Side-chain edits in a minibinder for an Acinetobacter Maf family protein

The target is a Maf family protein from Acinetobacter, or possibly one domain of it. Its site combines a strand around F28 to Q36, a largely nonpolar helical surface including M104, L107 and L111, and a loop bearing F5 and I6.

Target sequence: TPHDFIGKPMTSENAKAQLAENSGRILFFSTALSVQWLARDFEQTLVEHYQVKFRNLNQAELERYVLLDQPLYCAGSFKCESLGISLFEKMIGQDQTTLMGIPMIQLCHILRQLDLQIP

Starting binder, 87 residues: MSSSSSSSAEQFLKNFAKLFEAQGVDMATYQAPDDEDGDDLVIYFFNIISNNPDDWDLAAEEAKPAAESARPGLKLILPIFRRRRRR

The two are predicted to dock like this:
Amino acid sequence: TPHDFIGKPMTSENAKAQLAENSGRILFFSTALSVQWLARDFEQTLVEHYQVKFRNLNQAELERYVLLDQPLYCAGSFKCESLGISLFEKMIGQDQTTLMGIPMIQLCHILRQLDLQIP
Amino acid sequence: MSSSSSSSAEQFLKNFAKLFEAQGVDMATYQAPDDEDGDDLVIYFFNIISNNPDDWDLAAEEAKPAAESARPGLKLILPIFRRRRRR
Repeated sequence: TPHDFIGKPMTSENAKAQLAENSGRILFFSTALSVQWLARDFEQTLVEHYQVKFRNLNQAELERYVLLDQPLYCAGSFKCESLGISLFEKMIGQDQTTLMGIPMIQLCHILRQLDLQIP
Repeated sequence: MSSSSSSSAEQFLKNFAKLFEAQGVDMATYQAPDDEDGDDLVIYFFNIISNNPDDWDLAAEEAKPAAESARPGLKLILPIFRRRRRR
């Protein structure tokens, strides 16, 4: 199919298979952020991109990682905020929080435009 | 939650909670917003993970705020910040 999105593995076997498939490859993240306050006639939407290059991972590493971090409900079968960064060769992007689901740098900028004190 | 990354994003937003509280904004999370008065500060996000670079452009369409995501097969995560109601 034209859309081959990566989801949550749900089982250890699927998690290991997903990581093995992505071994040595790049995962592409696209995160859309929209901030709306309609009573103030405000809407701003943006998309941030991020990339992660995985190391060449052998079977033993995959098995140990899945056992240790249990990433069964994590799309891509890794937890970047835990041990998952140890699987990466490099990370490419402007804001690591994009990888975690919300590009916080851009969010903070938008909130300041709305006169919220951040910090 | 949609991905492993969304719980970390919620933790980052929680770290900002005291700044938001001082401005009368409470953090909330729900799956389908109903902002009839339009007076909620609403933050929508949606992420797509792929090993296929041709999929990069889909995220903007999926996050379009005016349409509310009704697209089949897609998951929308909606952490909501609301102005605190007066007592």

All structures and binding effects here are computational predictions, with no experimental measurement behind them. Each variant is built on and compared with the best design so far, called the parent sequence. Edits always refer to the binder.

Should the variant with S4→F, I48→T, P53→Y and L58→R be considered a downgrade from the starting design? Binder S4 touches target C74, I48 packs on target F5 and pairs backbones with target S30, P53 rests on target F28, and L58 meets target H3 and F5.

Prediction: No, essentially a lateral move, and the parent sequence stays. Binder F4 reaches target F29, L99, M100 and G101, and T48 adds a hydrogen bond to the target S30 backbone. Y53 keeps target F28, while R58 loses target H3. Gains and losses may cancel.

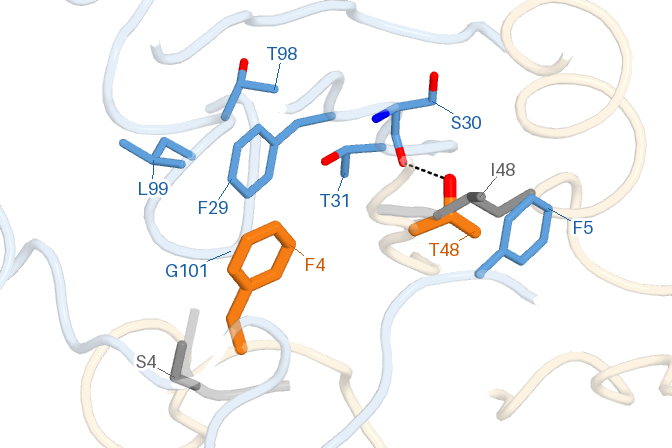
S4→F and I48→T near target F5, F29, S30 and L99, with old side chains in gray, new ones in orange and target residues in blue. Dashes in these pictures mark polar contacts in a single prediction; only those that persist from model to model count as bonds in the text.

What verdict would you give S5→F, F12→A, L13→I and K75→R together? Binder S5 hydrogen-bonds to the target M100 backbone, F12 covers target T97, M100 and M104, and L13 contacts target I102 and M104. K75 has no lasting partner.

Prediction: Unfavourable, so the edits are dropped. The variant cannot be placed reliably, leaving its contacts unknown. Removing the F12 ring from a nonpolar patch is a plausible cause, though untested alone.

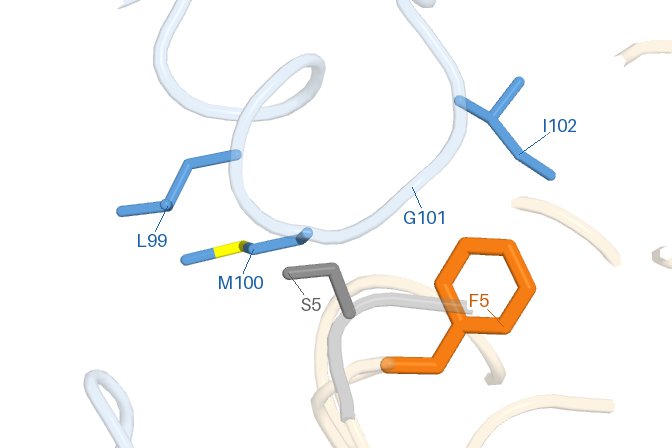
S5→F beside target L99, M100, G101 and I102.

Are G38→D, F46→A, N51→L and L58→E together expected to enhance or reduce affinity? Binder G38 makes backbone hydrogen bonds with target L38 and A39, as F46 does with target A32. N51 touches target I6 and hydrogen-bonds to target N22, and L58 lies against target H3 and F5.

Prediction: Expected to be enhancing, and all four edits enter the parent sequence. Binder L51 nestles among target I6, E21, R25 and L27, and E58 hydrogen-bonds to target H3. D38 packs on target L38 and A39, and A46 keeps its backbone pairing. Leucine may suit the nonpolar parts of its neighbours, but no edit can be credited separately.

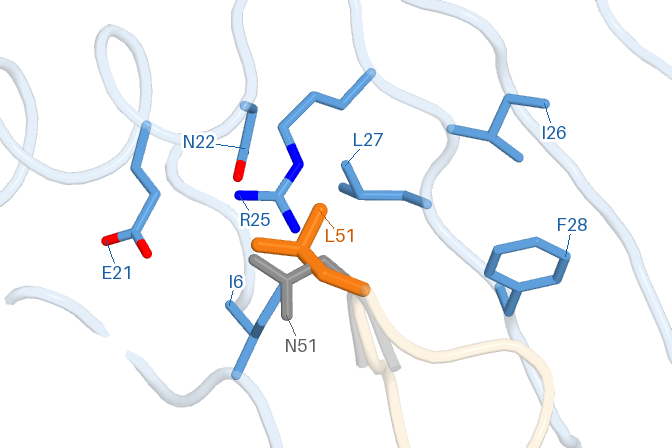
N51→L among target I6, E21, N22, R25 and L27.

Could I49→V boost binding? Binder I49 pairs backbones with target I6 and packs against target I6, L27, F29 and A75.

Prediction: No, binding likely stays level, and I49 is retained. The shorter valine loses target A75 but keeps the rest, which suggests that isoleucine's extra carbon matters little.

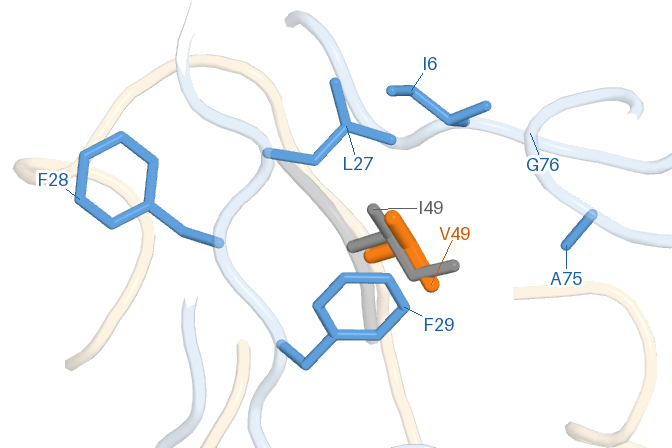
I49→V near target I6, L27, F29 and A75.

Would L41→I help or hurt the interaction? Binder L41, in the strand that pairs with the target, touches target V35, W37, L111 and L114.

Prediction: Help, and I41 is carried forward. It keeps only target W37 and L114, while binder L13 gains contact with target I102. The contacts do not readily explain the gain; the preference of beta-branched residues for strands may contribute.

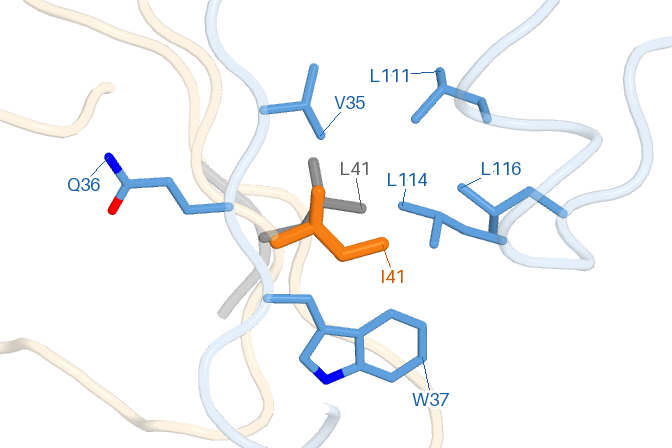
L41→I beside target V35, W37, L111 and L114.

Is A59→I likely to be harmful to binding? Binder A59, in the second helix, only grazes target S30.

Prediction: Yes, likely harmful, so alanine stays. Isoleucine merely brushes target H3, and binder L76 and L78 lose target L111 and W37. The added bulk may shift the binder without finding useful packing.

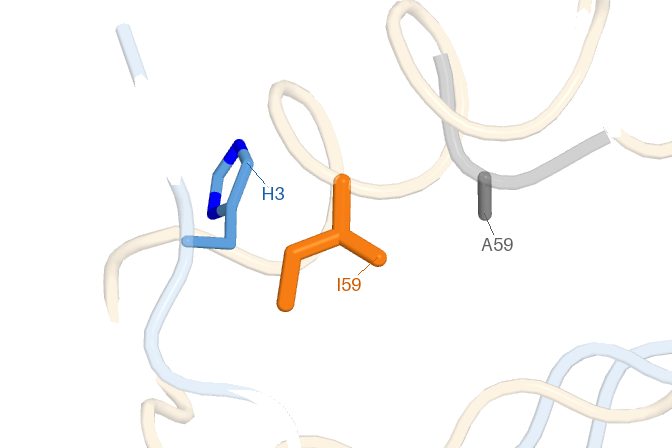
A59→I near target H3, with the old binder overlaid on the new pose.

Is the variant with L19→M, I49→A, E62→D and R82→K a downgrade? Binder L19 packs on target I118 and P119, I49 on target I6, L27, F29 and A75, and E62 on target F5. R82 hydrogen-bonds to the target D115 backbone.

Prediction: Yes, a downgrade, and the parent sequence stands. Binder M19 keeps both partners, but A49 stops packing on target I6 and A75, and D62 and K82 have no stable contacts. The shorter side chains probably fall short of their partners, though the blame cannot be divided.

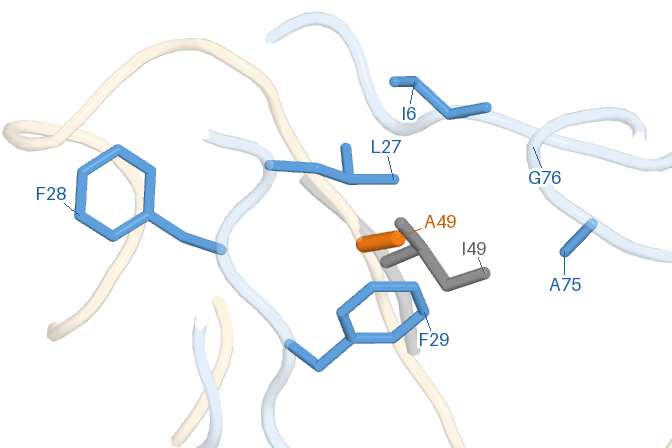
I49→A near target I6, L27, F29 and A75.

What is the verdict on Y44→R? Binder Y44 lies against target S34 and shares backbone hydrogen bonds with it.

Prediction: Favourable; binding goes up, and R44 joins the parent sequence. It preserves the backbone pairing and adds a hydrogen bond to target Q36. A flexible donor may suit these polar neighbours better than an aromatic ring.

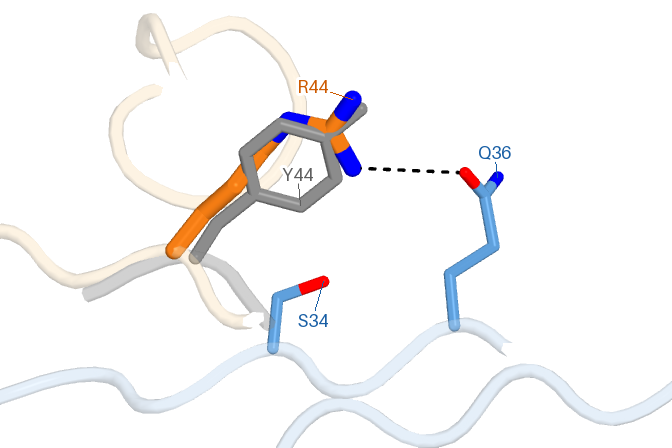
Y44→R beside target S34 and Q36.

Is E62→Y expected to raise or lower affinity? Binder E62 rests against target F5.

Prediction: Expected to do neither, so E62 remains. Tyrosine touches the same target residue, and a ring apparently offers no advantage over glutamate here.

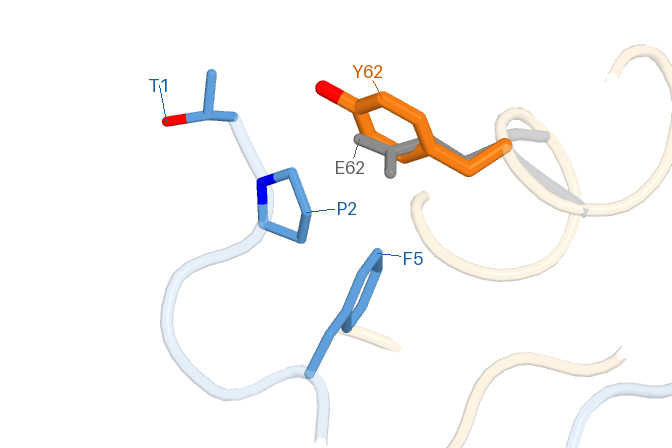
E62→Y near target T1, P2 and F5.

Could I43→T strengthen binding? Binder I43 extends from the pairing strand to target L107.

Prediction: No, it likely reduces binding greatly, and is discarded. Threonine touches target V35 instead of L107. It retains the beta branch but is shorter and polar, so lost hydrophobic packing is the likely cost. Binder E68 also ends up near the like-charged target E43.

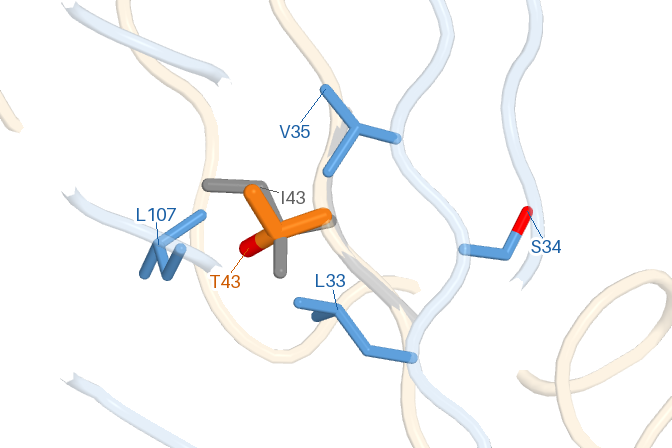
I43→T among target L33, S34, V35 and L107.

Would A63→Y help or hurt? Binder A63 makes only glancing contact with target S30 and A32.

Prediction: Hurt, and A63 is kept. Tyrosine packs on target A32 and L33 and hydrogen-bonds to the target A32 backbone. However, binder S50 and E62 lose target F5, and A60 loses target V47. The ring may gain its contacts by displacing the helix.

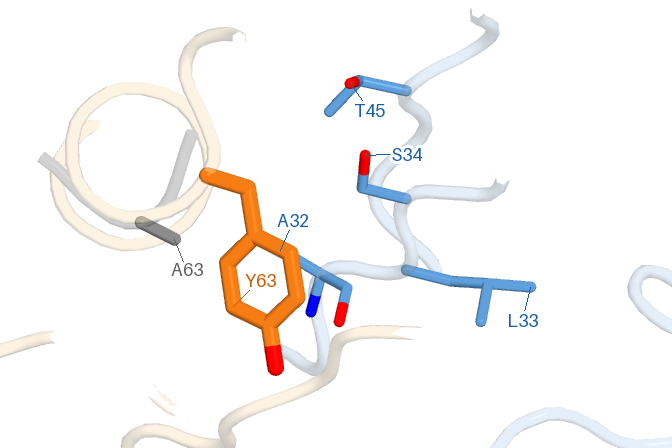
A63→Y near target A32, L33, S34 and T45, with the old binder overlaid on the new pose.

Is D39→I likely to harm binding? Binder D39, in a loop, lightly touches target W37 and A39.

Prediction: Yes, likely very harmful, so D39 stays. Isoleucine finds no steady partner, and neighbouring binder D38 loses its packing on target L38 and A39 and its backbone bond to the latter. Aspartate may support a loop shape that isoleucine disfavours.

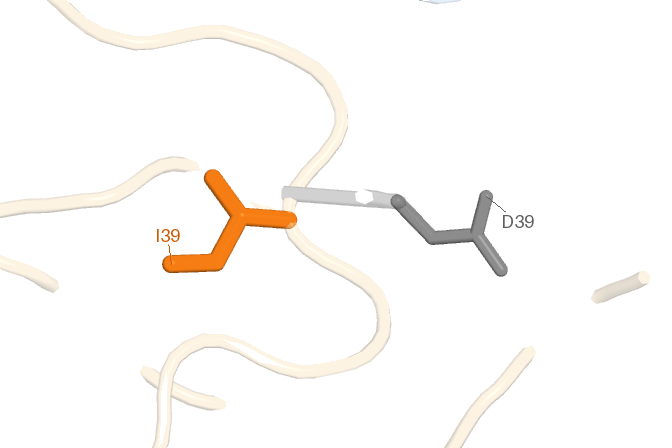
D39→I with the old binder overlaid on the new pose and no target residue close enough to draw.

Should R44→Q, I49→A, W56→S and R87→Q together count as a downgrade? Binder R44 bonds with target S34 and Q36, and I49 contacts target I6, L27, F29 and A75. W56 packs on target F28, H49 and Q51 and hydrogen-bonds to target F29, S30 and H49. R87 has no consistent contact.

Prediction: Yes, a large downgrade, and none is kept. Binder Q44 loses target Q36, A49 again packs only on target L27 and F29, and S56 scarcely reaches target S30 and H49. Q87 stays unengaged. Losing the broad tryptophan ring probably matters, but this variant does not isolate it.

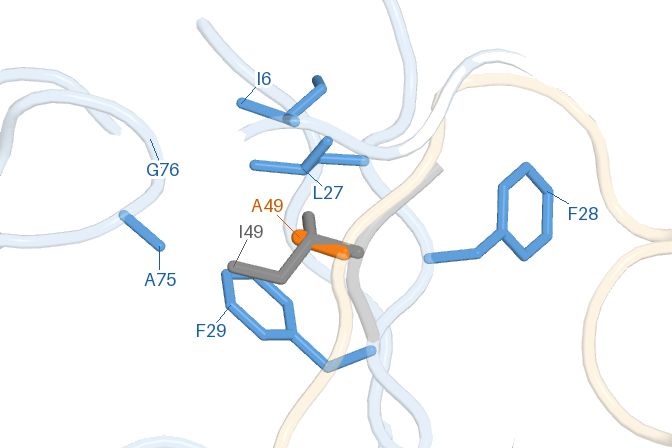
I49→A beside target I6, L27, F29 and A75.

What verdict would you give K64→F? Binder K64 lies across target T45 and V47.

Prediction: Unfavourable; binding goes down, and lysine stays. Phenylalanine contacts target A32, L33, S34 and T45 but leaves target V47. Binder A67 loses target A32, and E68 loses its hydrogen bond to target T45. Added bulk again seems to disturb how this helix sits.

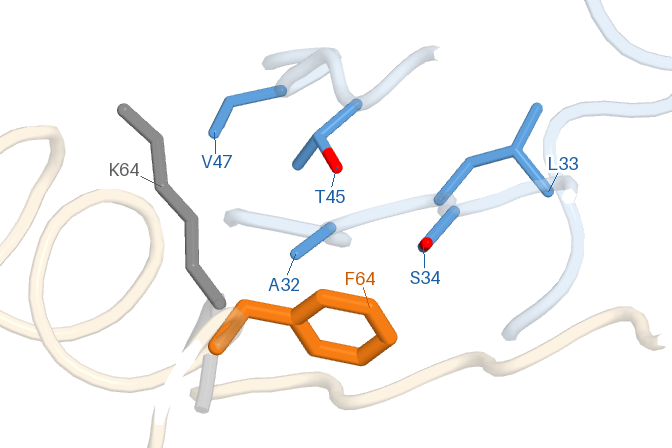
K64→F among target A32, L33, S34, T45 and V47.

Is N47→T expected to enhance or reduce affinity? Binder N47, in the pairing strand, packs against target T31.

Prediction: Expected to be enhancing, and T47 is adopted. It hydrogen-bonds to target T31. Threonine also favours strands more than asparagine does, so both effects may contribute.

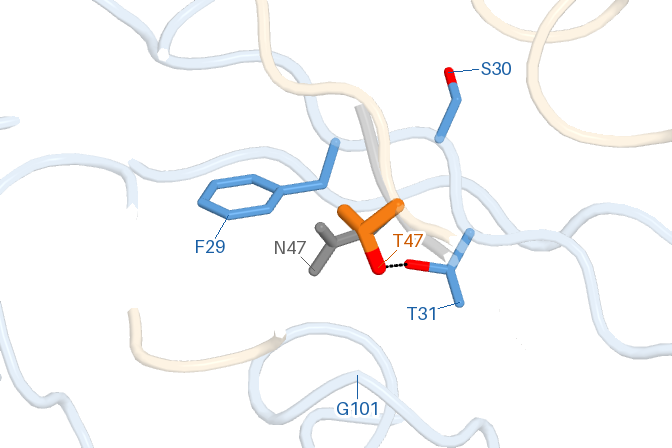
N47→T near target F29, S30, T31 and G101.

Could S4→P, S8→A, P53→G and A59→I together boost binding? In this parent sequence, binder S4 has no steady partner, S8 skims target E81, P53 packs on target F28, and A59 on target F5.

Prediction: No, they likely reduce binding, and are set aside. Binder P4 remains unengaged and A8 packs on target E81. G53 hardly touches target F28, and I59 trades target F5 for a faint contact with target S30. Weaker packing along the second helix may be responsible.

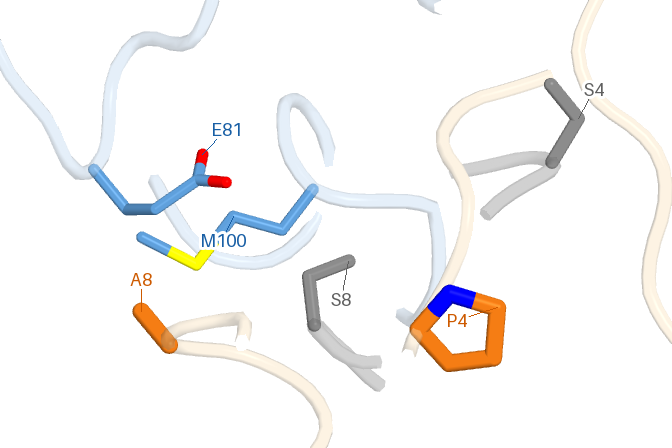
S4→P and S8→A near target E81 and M100, with the old binder overlaid on the new pose.

Would A59→I alone help or hurt the current parent sequence? Binder A59 sits against target F5.

Prediction: Hurt, so it is not kept. Isoleucine contacts target F5, F28 and S30, but binder S50 loses target F5 and W56 loses its hydrogen bond to target S30. Together with the earlier A59→I result, this suggests that isoleucine is too bulky to fit without cost elsewhere.

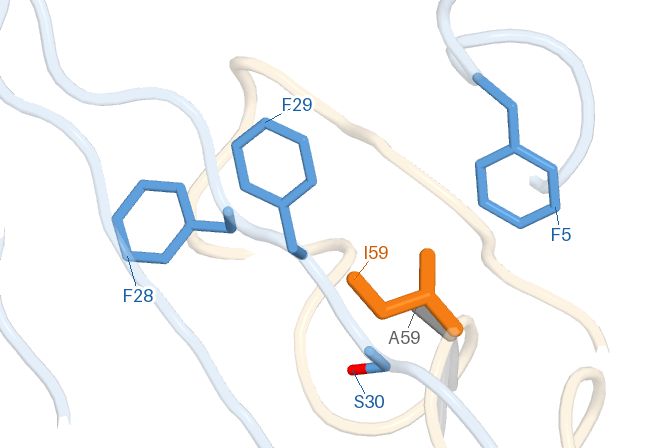
A59→I among target F5, F28, F29 and S30.

The best design carries G38→D, L41→I, Y44→R, F46→A, N47→T, N51→L and L58→E. It is predicted to bind far better than the start, and its interface is modelled with confidence.

Final sequence: MSSSSSSSAEQFLKNFAKLFEAQGVDMATYQAPDDEDDDDIVIRFATIISLNPDDWDEAAEEAKPAAESARPGLKLILPIFRRRRRR

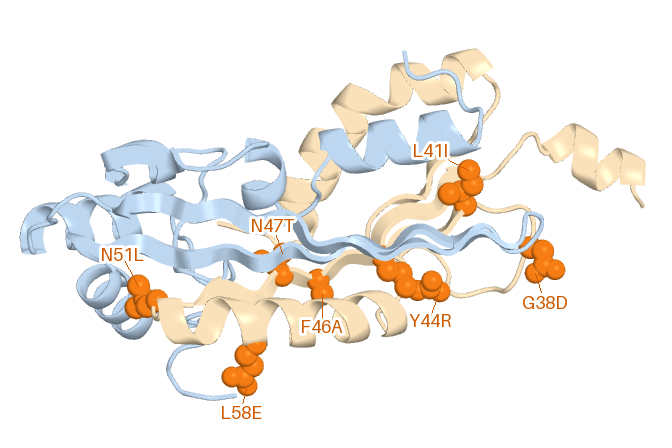
The final complex, with the target in pale blue, the binder in pale orange and side chains that differ from the start as orange spheres.

The predictions favor a binder strand paired along target F28 to Q36, with side chains matched to their surroundings. Binder positions 41 and 43 do best with isoleucine facing target W37, L111 and L107, and position 49 accepts isoleucine or valine against target I6, L27 and F29. Threonine at binder 47 suits target T31. Arginine is preferred to tyrosine at binder 44, although its bond to target Q36 is absent from the final model.

Around the strand, binder F12, L13, F16, L19 and F20 cover the nonpolar surface including target M100, I102, M104, L111 and I118. Binder L51 meets target I6 and L27, and W56 spans target F28, H49 and Q51. None of these was tested alone, so their individual importance is less certain.

The predictions argue most strongly against threonine at binder 43 and isoleucine in place of the loop's D39. They also disfavour bulky replacements for binder A59, A63 and K64, where new contacts come at the expense of existing ones.